The target is a SUKH-3 immunity protein from a toxin-antitoxin system of Microbacterium keratanolyticum. Its binding site spans helices, strands and loops, and combines many acidic side chains with exposed aliphatic and aromatic ones.

Target sequence: MKPGSASDVSRVVERLRSAGWQHAPAPAPDANLPARLEGALPDAIAWVSSFGLLSNAAETTWFLSRDDYARADADGFAWDEFEVLSRDAADDPESLAAVAAFWRSHLPILQSVDGAYVYLAVRSDGAVVCGEEPEFEETTVVADSIGHLLDRIIAEPVVPGDIIDRLFFRSAV

Starting design, a minibinder of 67 residues: RRELREALMEKIRELLKELRSGKDLSDDEREELRRELRENWAYVFRDKFRKKRERFRQKDGDDDDRR

Predicted structure:
């Protein structure tokens, strides 16, 4: 482990800022951890706690931050909107149970509406997965961990057309 | 503005339910519904993000020292 990488967060923020992303630092720590983050993986809690705002210039792609996991009002930003929409669409108890089981083991960390509605989530084993409308629960693995995801964001050159390019760099103008 | 967002959210729910219903849609019908879903979704979710940005920025207050 290199001691000179004070955090991968600073390197990711610098990389994304050079691509036009907006950033605000994390606010003062709240004593109360949002209920959804109780029992979440430590690296996920650390990541979502490390900034207050992180979005592309077009405001079509953004990371969720710690406060987003507290219950928002109906007009506010909702971390669980995909789960709510999937539950509303379920027609029977088996489908509803499958949706509930999926979202118990997946913490959303990024949303994008630049074209298709896409999200990244941390699965309970640490992998980062990507889902897309309309069957949100059909996912692909994009990184083995948050740390691996951050390394992919930092890495140069960007592979044209892959998910990292599409989410972070192709819509940054 | 609130009325528009609520109408668009209801439309989003209807479209998603139809897409996930197991209903036998042609490829063209399915793609048209997905396109319509994406159009409604982008407006609503960007509006929700802007409200987060404004609420967050109000706390930053770094101009009050200037008078």
């Amino acid at each position: 482990m290199k001691p000179g990488s004070a955090s991968d967060v600073s390197r990711v923020v610098e990389r994304l800022r050079s691509a036009g992303w907006q950033h605000a630092p994390a606010p003062a720590p709240d004593a109360n951890l949002p209920a959804r983050l109780e029992g979440a993986l430590p690296d996920a809690i650390a990541w979502v706690s490390s900034f207050g705002l992180l979005s592309n210039a077009a405001e079509t792609t953004w990371f969720l931050s710690r406060d987003d996991y507290a219950r928002a009002d109906a007009d506010g930003f909702a971390w669980d909107e995909f789960e709510v929409l999937s539950r509303d669409a379920a027609d029977d108890p088996e489908s509803l149970a499958a949706v509930a089981a999926f979202w118990r083991s997946h913490l959303p960390i990024l949303q994008s509406v630049d074209g298709a509605y896409v999200y990244l989530a941390v699965r309970s084993d640490g992998a980062v997965v990507c889902g897309e409308e309309p069957e949100f629960e059909e996912t692909t693995v994009v990184a083995d961990s948050i740390g691996h995801l951050l390394d992919r964001i930092i890495a140069e050159p960007v592979v044209p057309g892959d998910i990292i390019d599409r989410l972070f760099f192709r819509s940054a103008v | 503005r609130r009325e528009l967002r609520e109408a668009l959210m209801e439309k989003i729910r209807e479209l998603l339910k139809e897409l996930r219903s197991g209903k036998d849609l042609s490829d063209d019908e399915r793609e048209e519904l997905r396109r319509e879903l994406r159009e409604n979704w982008a407006y609503v979710f960007r509006d929700k993000f802007r409200k987060k940005r404004e609420r967050f920025r109000q706390k930053d207050g770094d101009d009050d020292d200037r008078r």

Every structure and binding effect described here is predicted by computation, not measured. The binder meets the site with two helices. The first lies against target Leu85 and Pro134, while the second runs from target Glu133 past Tyr117 and Trp62 to Ala24. Each variant is made from the best design so far, called the template, and is compared with it.

The first variant changes binder Lys48 to Val, replacing a second-helix residue that forms a salt bridge with target Glu81. Its predicted association with the target is on par with that of the template. Val48 packs against target Phe77, and the bridge from binder Arg34 to target Glu132 also disappears. New nonpolar contact may offset the lost charge pairing. The template is retained.

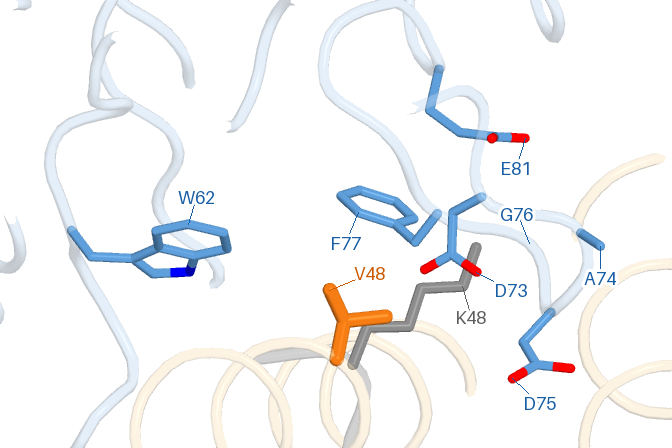
Lys48 to Val near target Phe77 and Glu81, with the old side chain in gray, the new one in orange and target residues in blue. Here and below, any dashes link polar atoms that lie close in one sampled model; the description keeps to bonds found in a majority of the models.

The next variant combines Arg34 to Asn with Arg53 to Glu, both in the second helix. Arg34 forms salt bridges with target Glu132 and Glu133 and hydrogen bonds to the Glu133 backbone, while Arg53 rests on target Leu53 and pairs with target Glu59. The combination is predicted to weaken binding greatly and is dropped. No reliable binding arrangement emerges. Removing two positive charges and adding a negative one probably suits this acidic surface poorly, although the two effects cannot be separated.

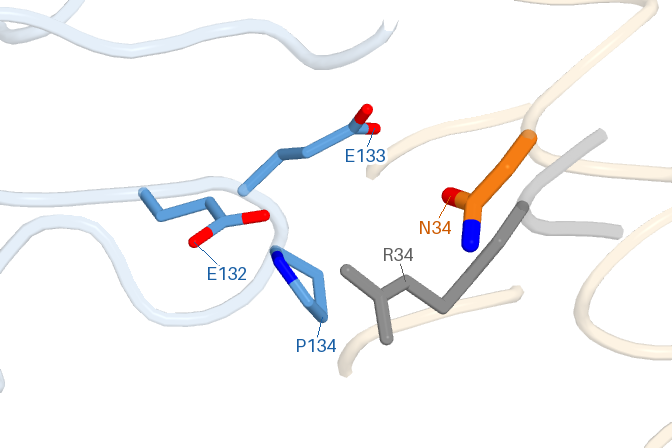
Arg34 to Asn beside target Glu132, Glu133 and Pro134.

Arg34 to Asn is then paired with Phe45 to Tyr. In the middle of the second helix, Phe45 packs against target Glu81, Val113 and Tyr117. This variant likely ranks below the template as a binder and is set aside. Asn34 only grazes target Glu133, and Tyr45 lies against target Gly76 and Phe77 instead of the former partners. The short, neutral asparagine cannot reproduce the salt bridges, and the added hydroxyl may fit the original ring site poorly. Either could account for the loss.

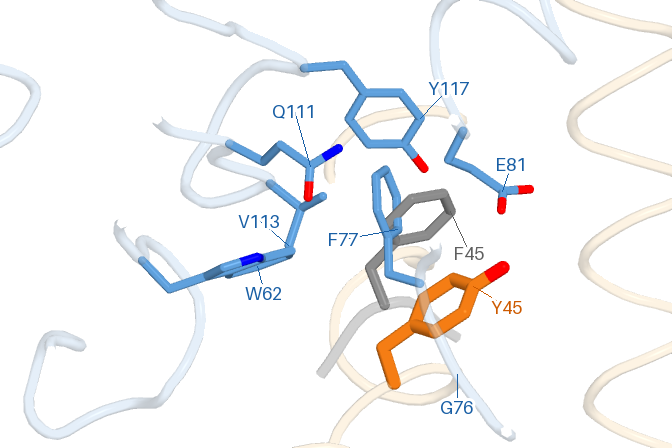
Phe45 to Tyr among target Gly76, Phe77, Glu81, Val113 and Tyr117.

Another variant joins Arg2 to Tyr with Lys52 to Phe. Arg2, at the start of the first helix, has no stable target contact. Lys52, in the second, hydrogen bonds to target Ser65, pairs with Asp68 and leans on Phe77. The predicted affinity comes out far behind that of the template, which is kept. The complex cannot be placed with confidence. Losing the polar contacts of Lys52 is a plausible cause, but a contribution from Tyr2 is not excluded.

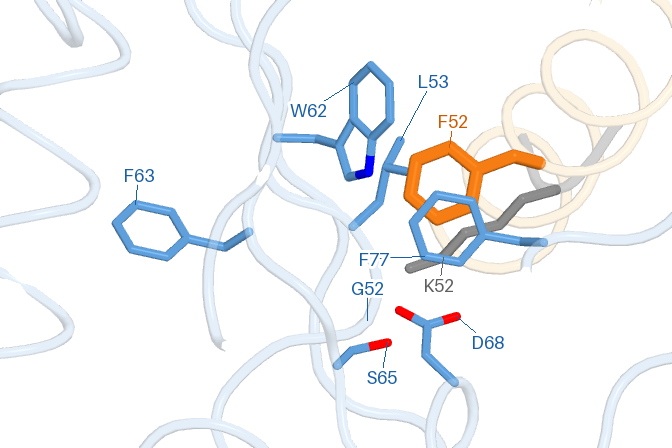
Lys52 to Phe near target Ser65, Asp68 and Phe77, with the variant superimposed on the earlier design's pose.

Phe49 to His alters a second-helix ring that packs against target Leu53, Ser55, Glu59 and Trp62. The modelled association is disfavored relative to the template, and the replacement is not adopted. His49 hydrogen bonds to Ser55 and keeps the other contacts except Leu53, while binder Phe45 gains contact with target Thr60. The hydrogen bond apparently does not compensate for a smaller, more polar ring.

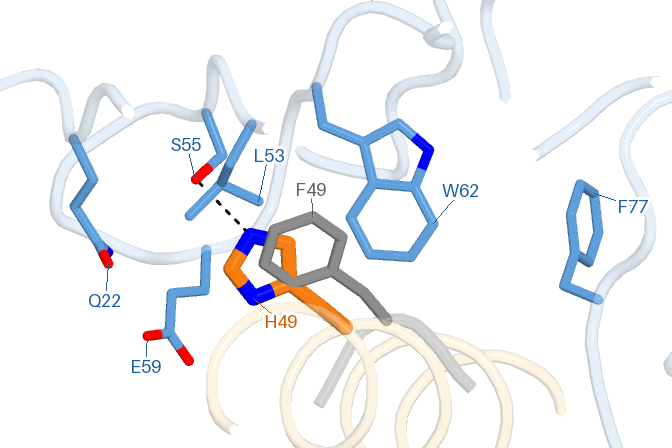
Phe49 to His among target Leu53, Ser55, Glu59 and Trp62.

Arg30 to Met replaces a residue early in the second helix that only brushes target Pro134. The calculations predict much weaker binding, so the template stands. No dependable pose is found, and the slight original contact does not explain so large an effect. Loss of positive charge near an acidic loop is one possibility.

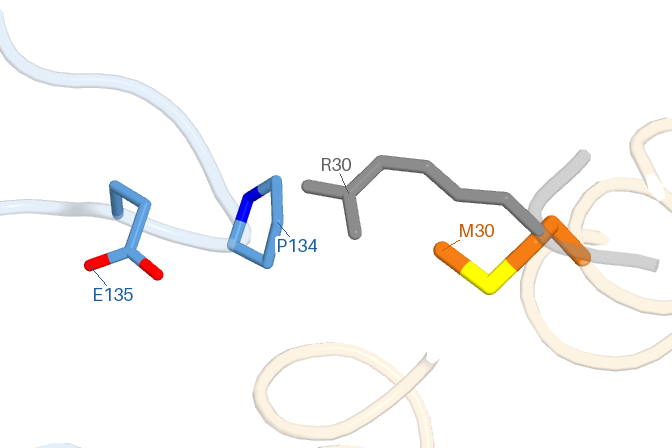
Arg30 to Met near target Pro134 and Glu135.

Leu16 to Val is next combined with Phe49 to Tyr. Leu16, in the first helix, packs against target Leu85, Pro134 and Phe136, and Phe49 occupies the patch beside target Trp62. The variant likely ranks alongside the template and does not replace it. Val16 reaches only Leu85, whereas Tyr49 keeps all the phenylalanine's partners and adds a hydrogen bond to target Ser55. Elsewhere, binder Arg20 gains a hydrogen bond to target Ser86, and binder Arg55 approaches the like-charged target Arg71. Gains and losses may cancel.

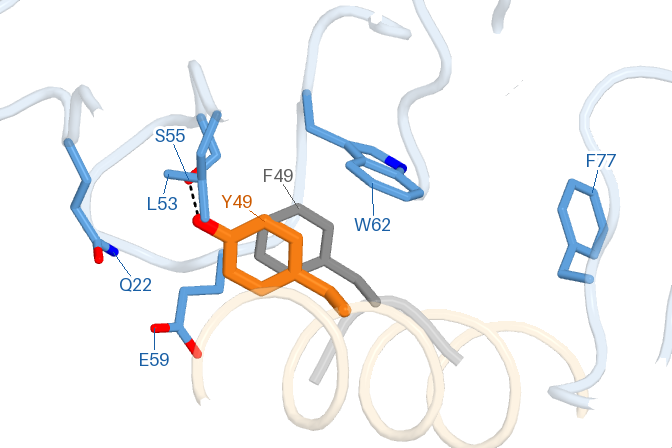
Phe49 to Tyr beside target Leu53, Ser55, Glu59 and Trp62.

Lys52 to Glu reverses the charge of the binder residue that engages target Ser65, Asp68 and Phe77. The predicted affinity comes out behind that of the template, and the lysine is kept. Glu52 loses all of these partners and makes only marginal contact with target Leu53. Repulsion from Asp68 is a likely factor. Together with the Phe52 variant, this suggests that the position benefits from a positive charge.

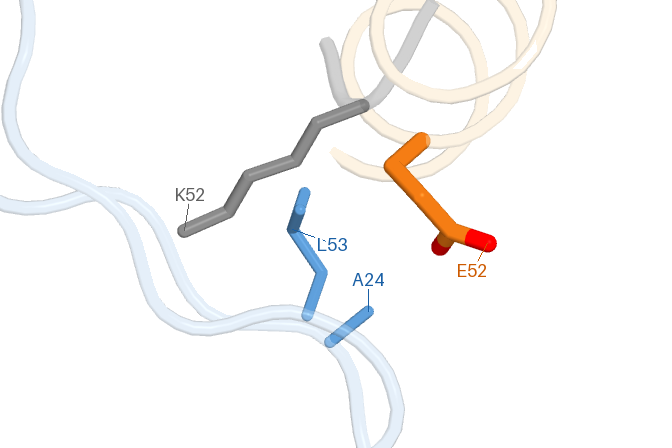
Lys52 to Glu near target Ala24 and Leu53, with the old binder superimposed on the new pose.

Phe49 to Met and Arg53 to Tyr change residues one helical turn apart, both of which touch target Leu53 and Glu59. The modelled association is less favorable than the template's, and neither replacement is carried forward. Met49 retains only target Glu59 and Trp62, and Tyr53 stays on Leu53 without the salt bridge. Binder Arg13 gains contact with target Leu85, while binder Arg55 again nears target Arg71. Reduced packing, the missing charge pair or both may be responsible.

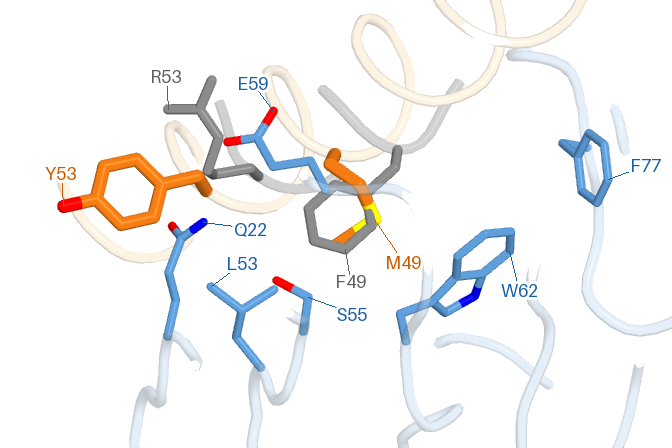
Phe49 to Met and Arg53 to Tyr near target Leu53, Ser55, Glu59 and Trp62.

A further variant pairs Lys17 to Glu with Phe49 to Tyr. Lys17 rests on target Ala89 from the first helix, and Phe49 covers target Leu53, Ser55, Glu59 and Trp62. Binding is predicted to be essentially unchanged, so the template remains. Glu17 sits near the like-charged target Asp91, and Tyr49 hydrogen bonds to Ser55 but leaves Leu53. Binder Arg50 and Arg55 gain salt bridges to target Glu59 and Asp73, and binder Lys48 bonds to the target Gly76 backbone, while binder Lys52 loses its bond to target Ser65. Repulsion at position 17 may offset the new polar contacts.

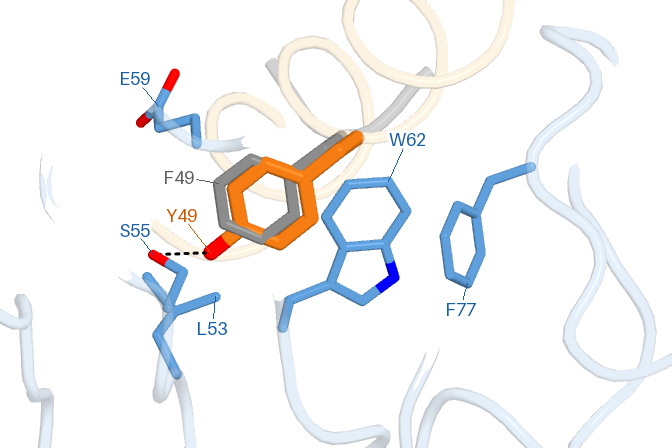
Phe49 to Tyr with target Leu53, Ser55, Glu59, Trp62 and Phe77.

Trp41 to Ala and Phe45 to Met together replace neighboring aromatic residues in the second helix. Trp41 packs against target Leu85, Tyr117, Glu133 and Phe136, and Phe45 against target Glu81, Val113 and Tyr117. This variant likely ranks far above the template as a binder and becomes the new template. Ala41 touches only Tyr117, while Met45 keeps the phenylalanine's partners and also reaches target Trp62. Binder Arg20 and Arg46 gain hydrogen bonds to target Ser86 and the Glu59 backbone, respectively, and binder Arg38 loses contact with target Gly115. Less bulk and more flexibility may let the helix settle better, although neither replacement is tested alone.

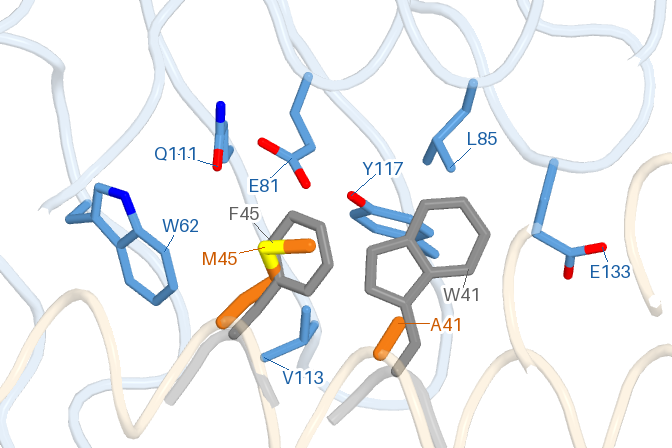
Trp41 to Ala and Phe45 to Met near target Trp62, Glu81, Leu85, Val113 and Tyr117.

On this template, Phe49 to Tyr is made alone, at the ring that contacts target Leu53, Ser55, Glu59 and Trp62. The predicted affinity comes out ahead, and the variant becomes the template. Tyr49 hydrogen bonds to Ser55 and trades contact with Leu53 for target Phe77. Binder Lys48 also reaches Phe77, binder Arg55 pairs with target Asp73, and binder Arg57 meets target Leu53. Binder Lys52 loses its bond to target Ser65, and binder Arg53 no longer packs against Glu59. Unlike histidine or methionine, tyrosine offers both a full six-membered ring and a hydrogen bond, which probably explains the gain. Its earlier neutral outcomes may reflect the accompanying replacements or the different template.

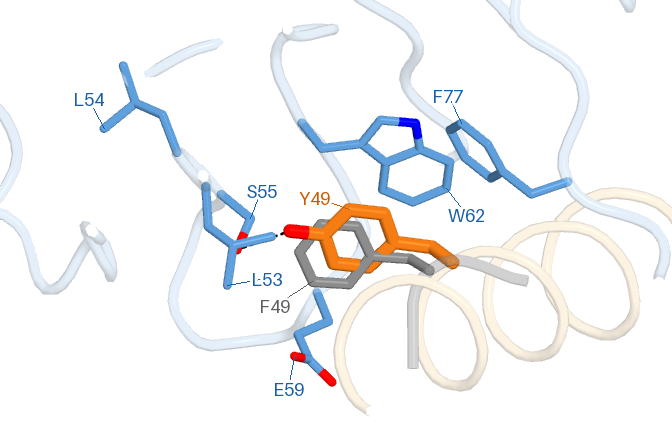
Phe49 to Tyr among target Ser55, Glu59, Trp62 and Phe77.

Asp60 to Arg reverses a charge at the end of the second helix, where the binder just grazes target Pro27. The modelled association is on par with the template, which is retained. Arg60 only skims target Ala24 and Pro25, and binder Arg20 gains a salt bridge to target Glu135. Positive charge seems to add little where it has no acidic partner.

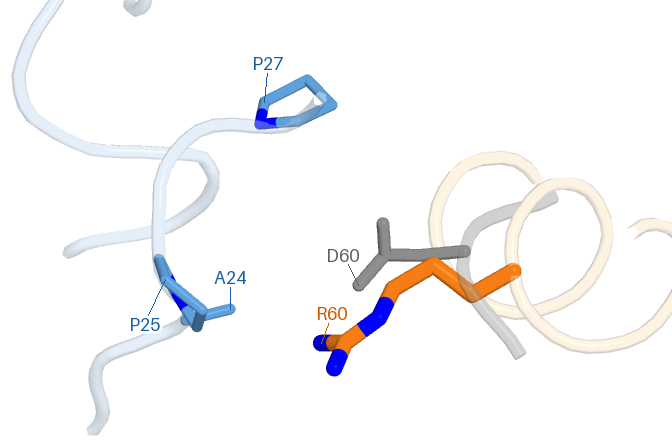
Asp60 to Arg near target Ala24, Pro25 and Pro27.

Arg13 to Lys is combined with Asp62 to Met. Arg13 forms a salt bridge from the first helix to target Asp88, while Asp62, in the binder's tail, has no persistent contact. The pair is predicted to leave binding about the same and is not adopted. Lys13 touches Asp88 without the bridge, and Met62 remains unengaged. This particular bridge therefore appears dispensable, at least with the positive charge preserved.

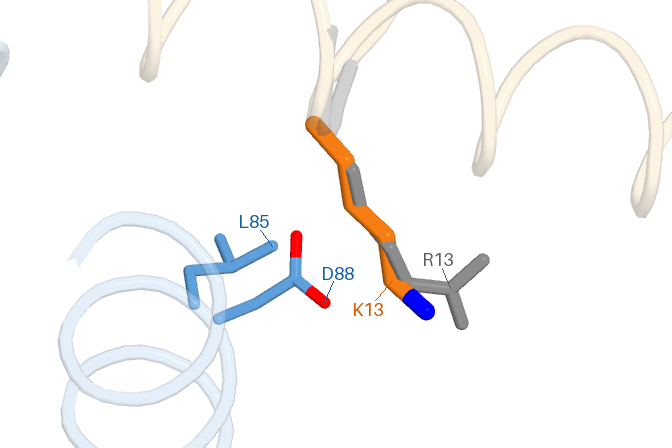
Arg13 to Lys beside target Leu85 and Asp88.

Arg66 to Leu changes another tail residue with no steady target partner. The variant likely ranks alongside the template, which stays in place. Leu66 finds no partner either, consistent with a tail that contributes little. Binder Arg46 and Arg57 lose contact with target Val113 and Leu53, respectively, without evident cost.

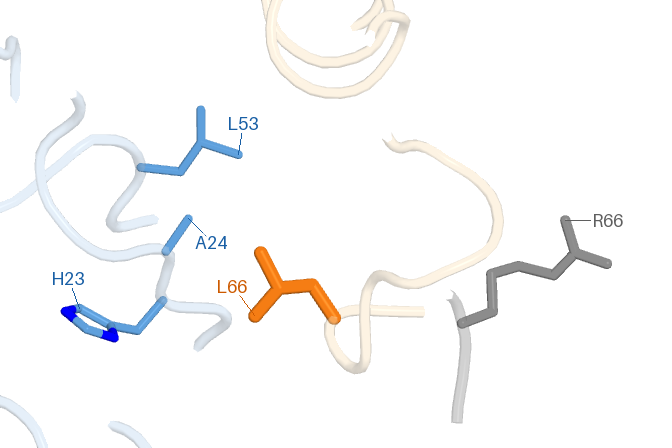
Arg66 to Leu with target His23, Ala24 and Leu53, with the old binder superimposed on the new pose.

Ala42 to Phe enlarges a second-helix residue that packs against target Val113. The predicted affinity comes out about even with the template, and the alanine is kept. Phe42 adds contact with target Thr60, while binder Arg46 shifts from Thr60 to target Glu59. Binder Met45 loses target Trp62, and binder Lys17 loses target Ala89. The ring seems to redistribute contacts without a net benefit.

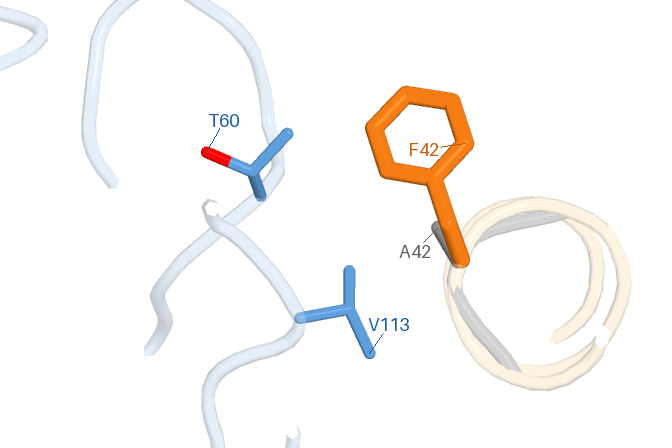
Ala42 to Phe beside target Thr60 and Val113.

The best design overall carries Trp41 to Ala, Phe45 to Met and Phe49 to Tyr. It is predicted to bind far better than the starting design, and its interface is modelled with confidence.

Final design: RRELREALMEKIRELLKELRSGKDLSDDEREELRRELRENAAYVMRDKYRKKRERFRQKDGDDDDRR

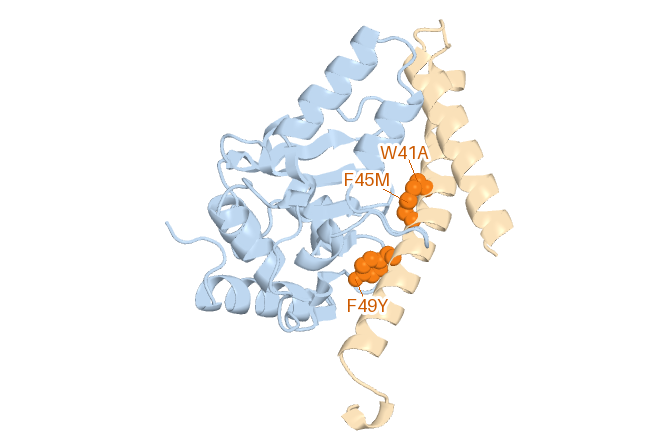
The whole final complex, with the target in pale blue, the binder in pale orange and side chains that differ from the start as orange spheres.

The predictions favor a binder with a well-fitted nonpolar center flanked by positive charge. At the center, they favor small Ala41 together with flexible Met45 over target Tyr117, Val113 and Trp62, and Tyr49 to combine ring packing with a hydrogen bond to target Ser55. Binder Ile12, Leu16 and Leu19 cover the patch around target Leu85 and Pro134, and binder Phe56 lies against target Ala24 and Leu53, although their individual importance is not established.

Around this center, the predictions favor long basic side chains: Lys52 for target Asp68 and, on the evidence of paired replacements, Arg34 for target Glu132 and Glu133 and Arg53 for target Glu59. Arg30 is also best kept despite its slight contact. They disfavor stripping or reversing these charges, placing histidine at position 49, and retaining the bulky pair of Trp41 and Phe45. The replacements tried at positions 13, 42, 48 and 60 and in the tail are tolerated but bring no predicted advantage.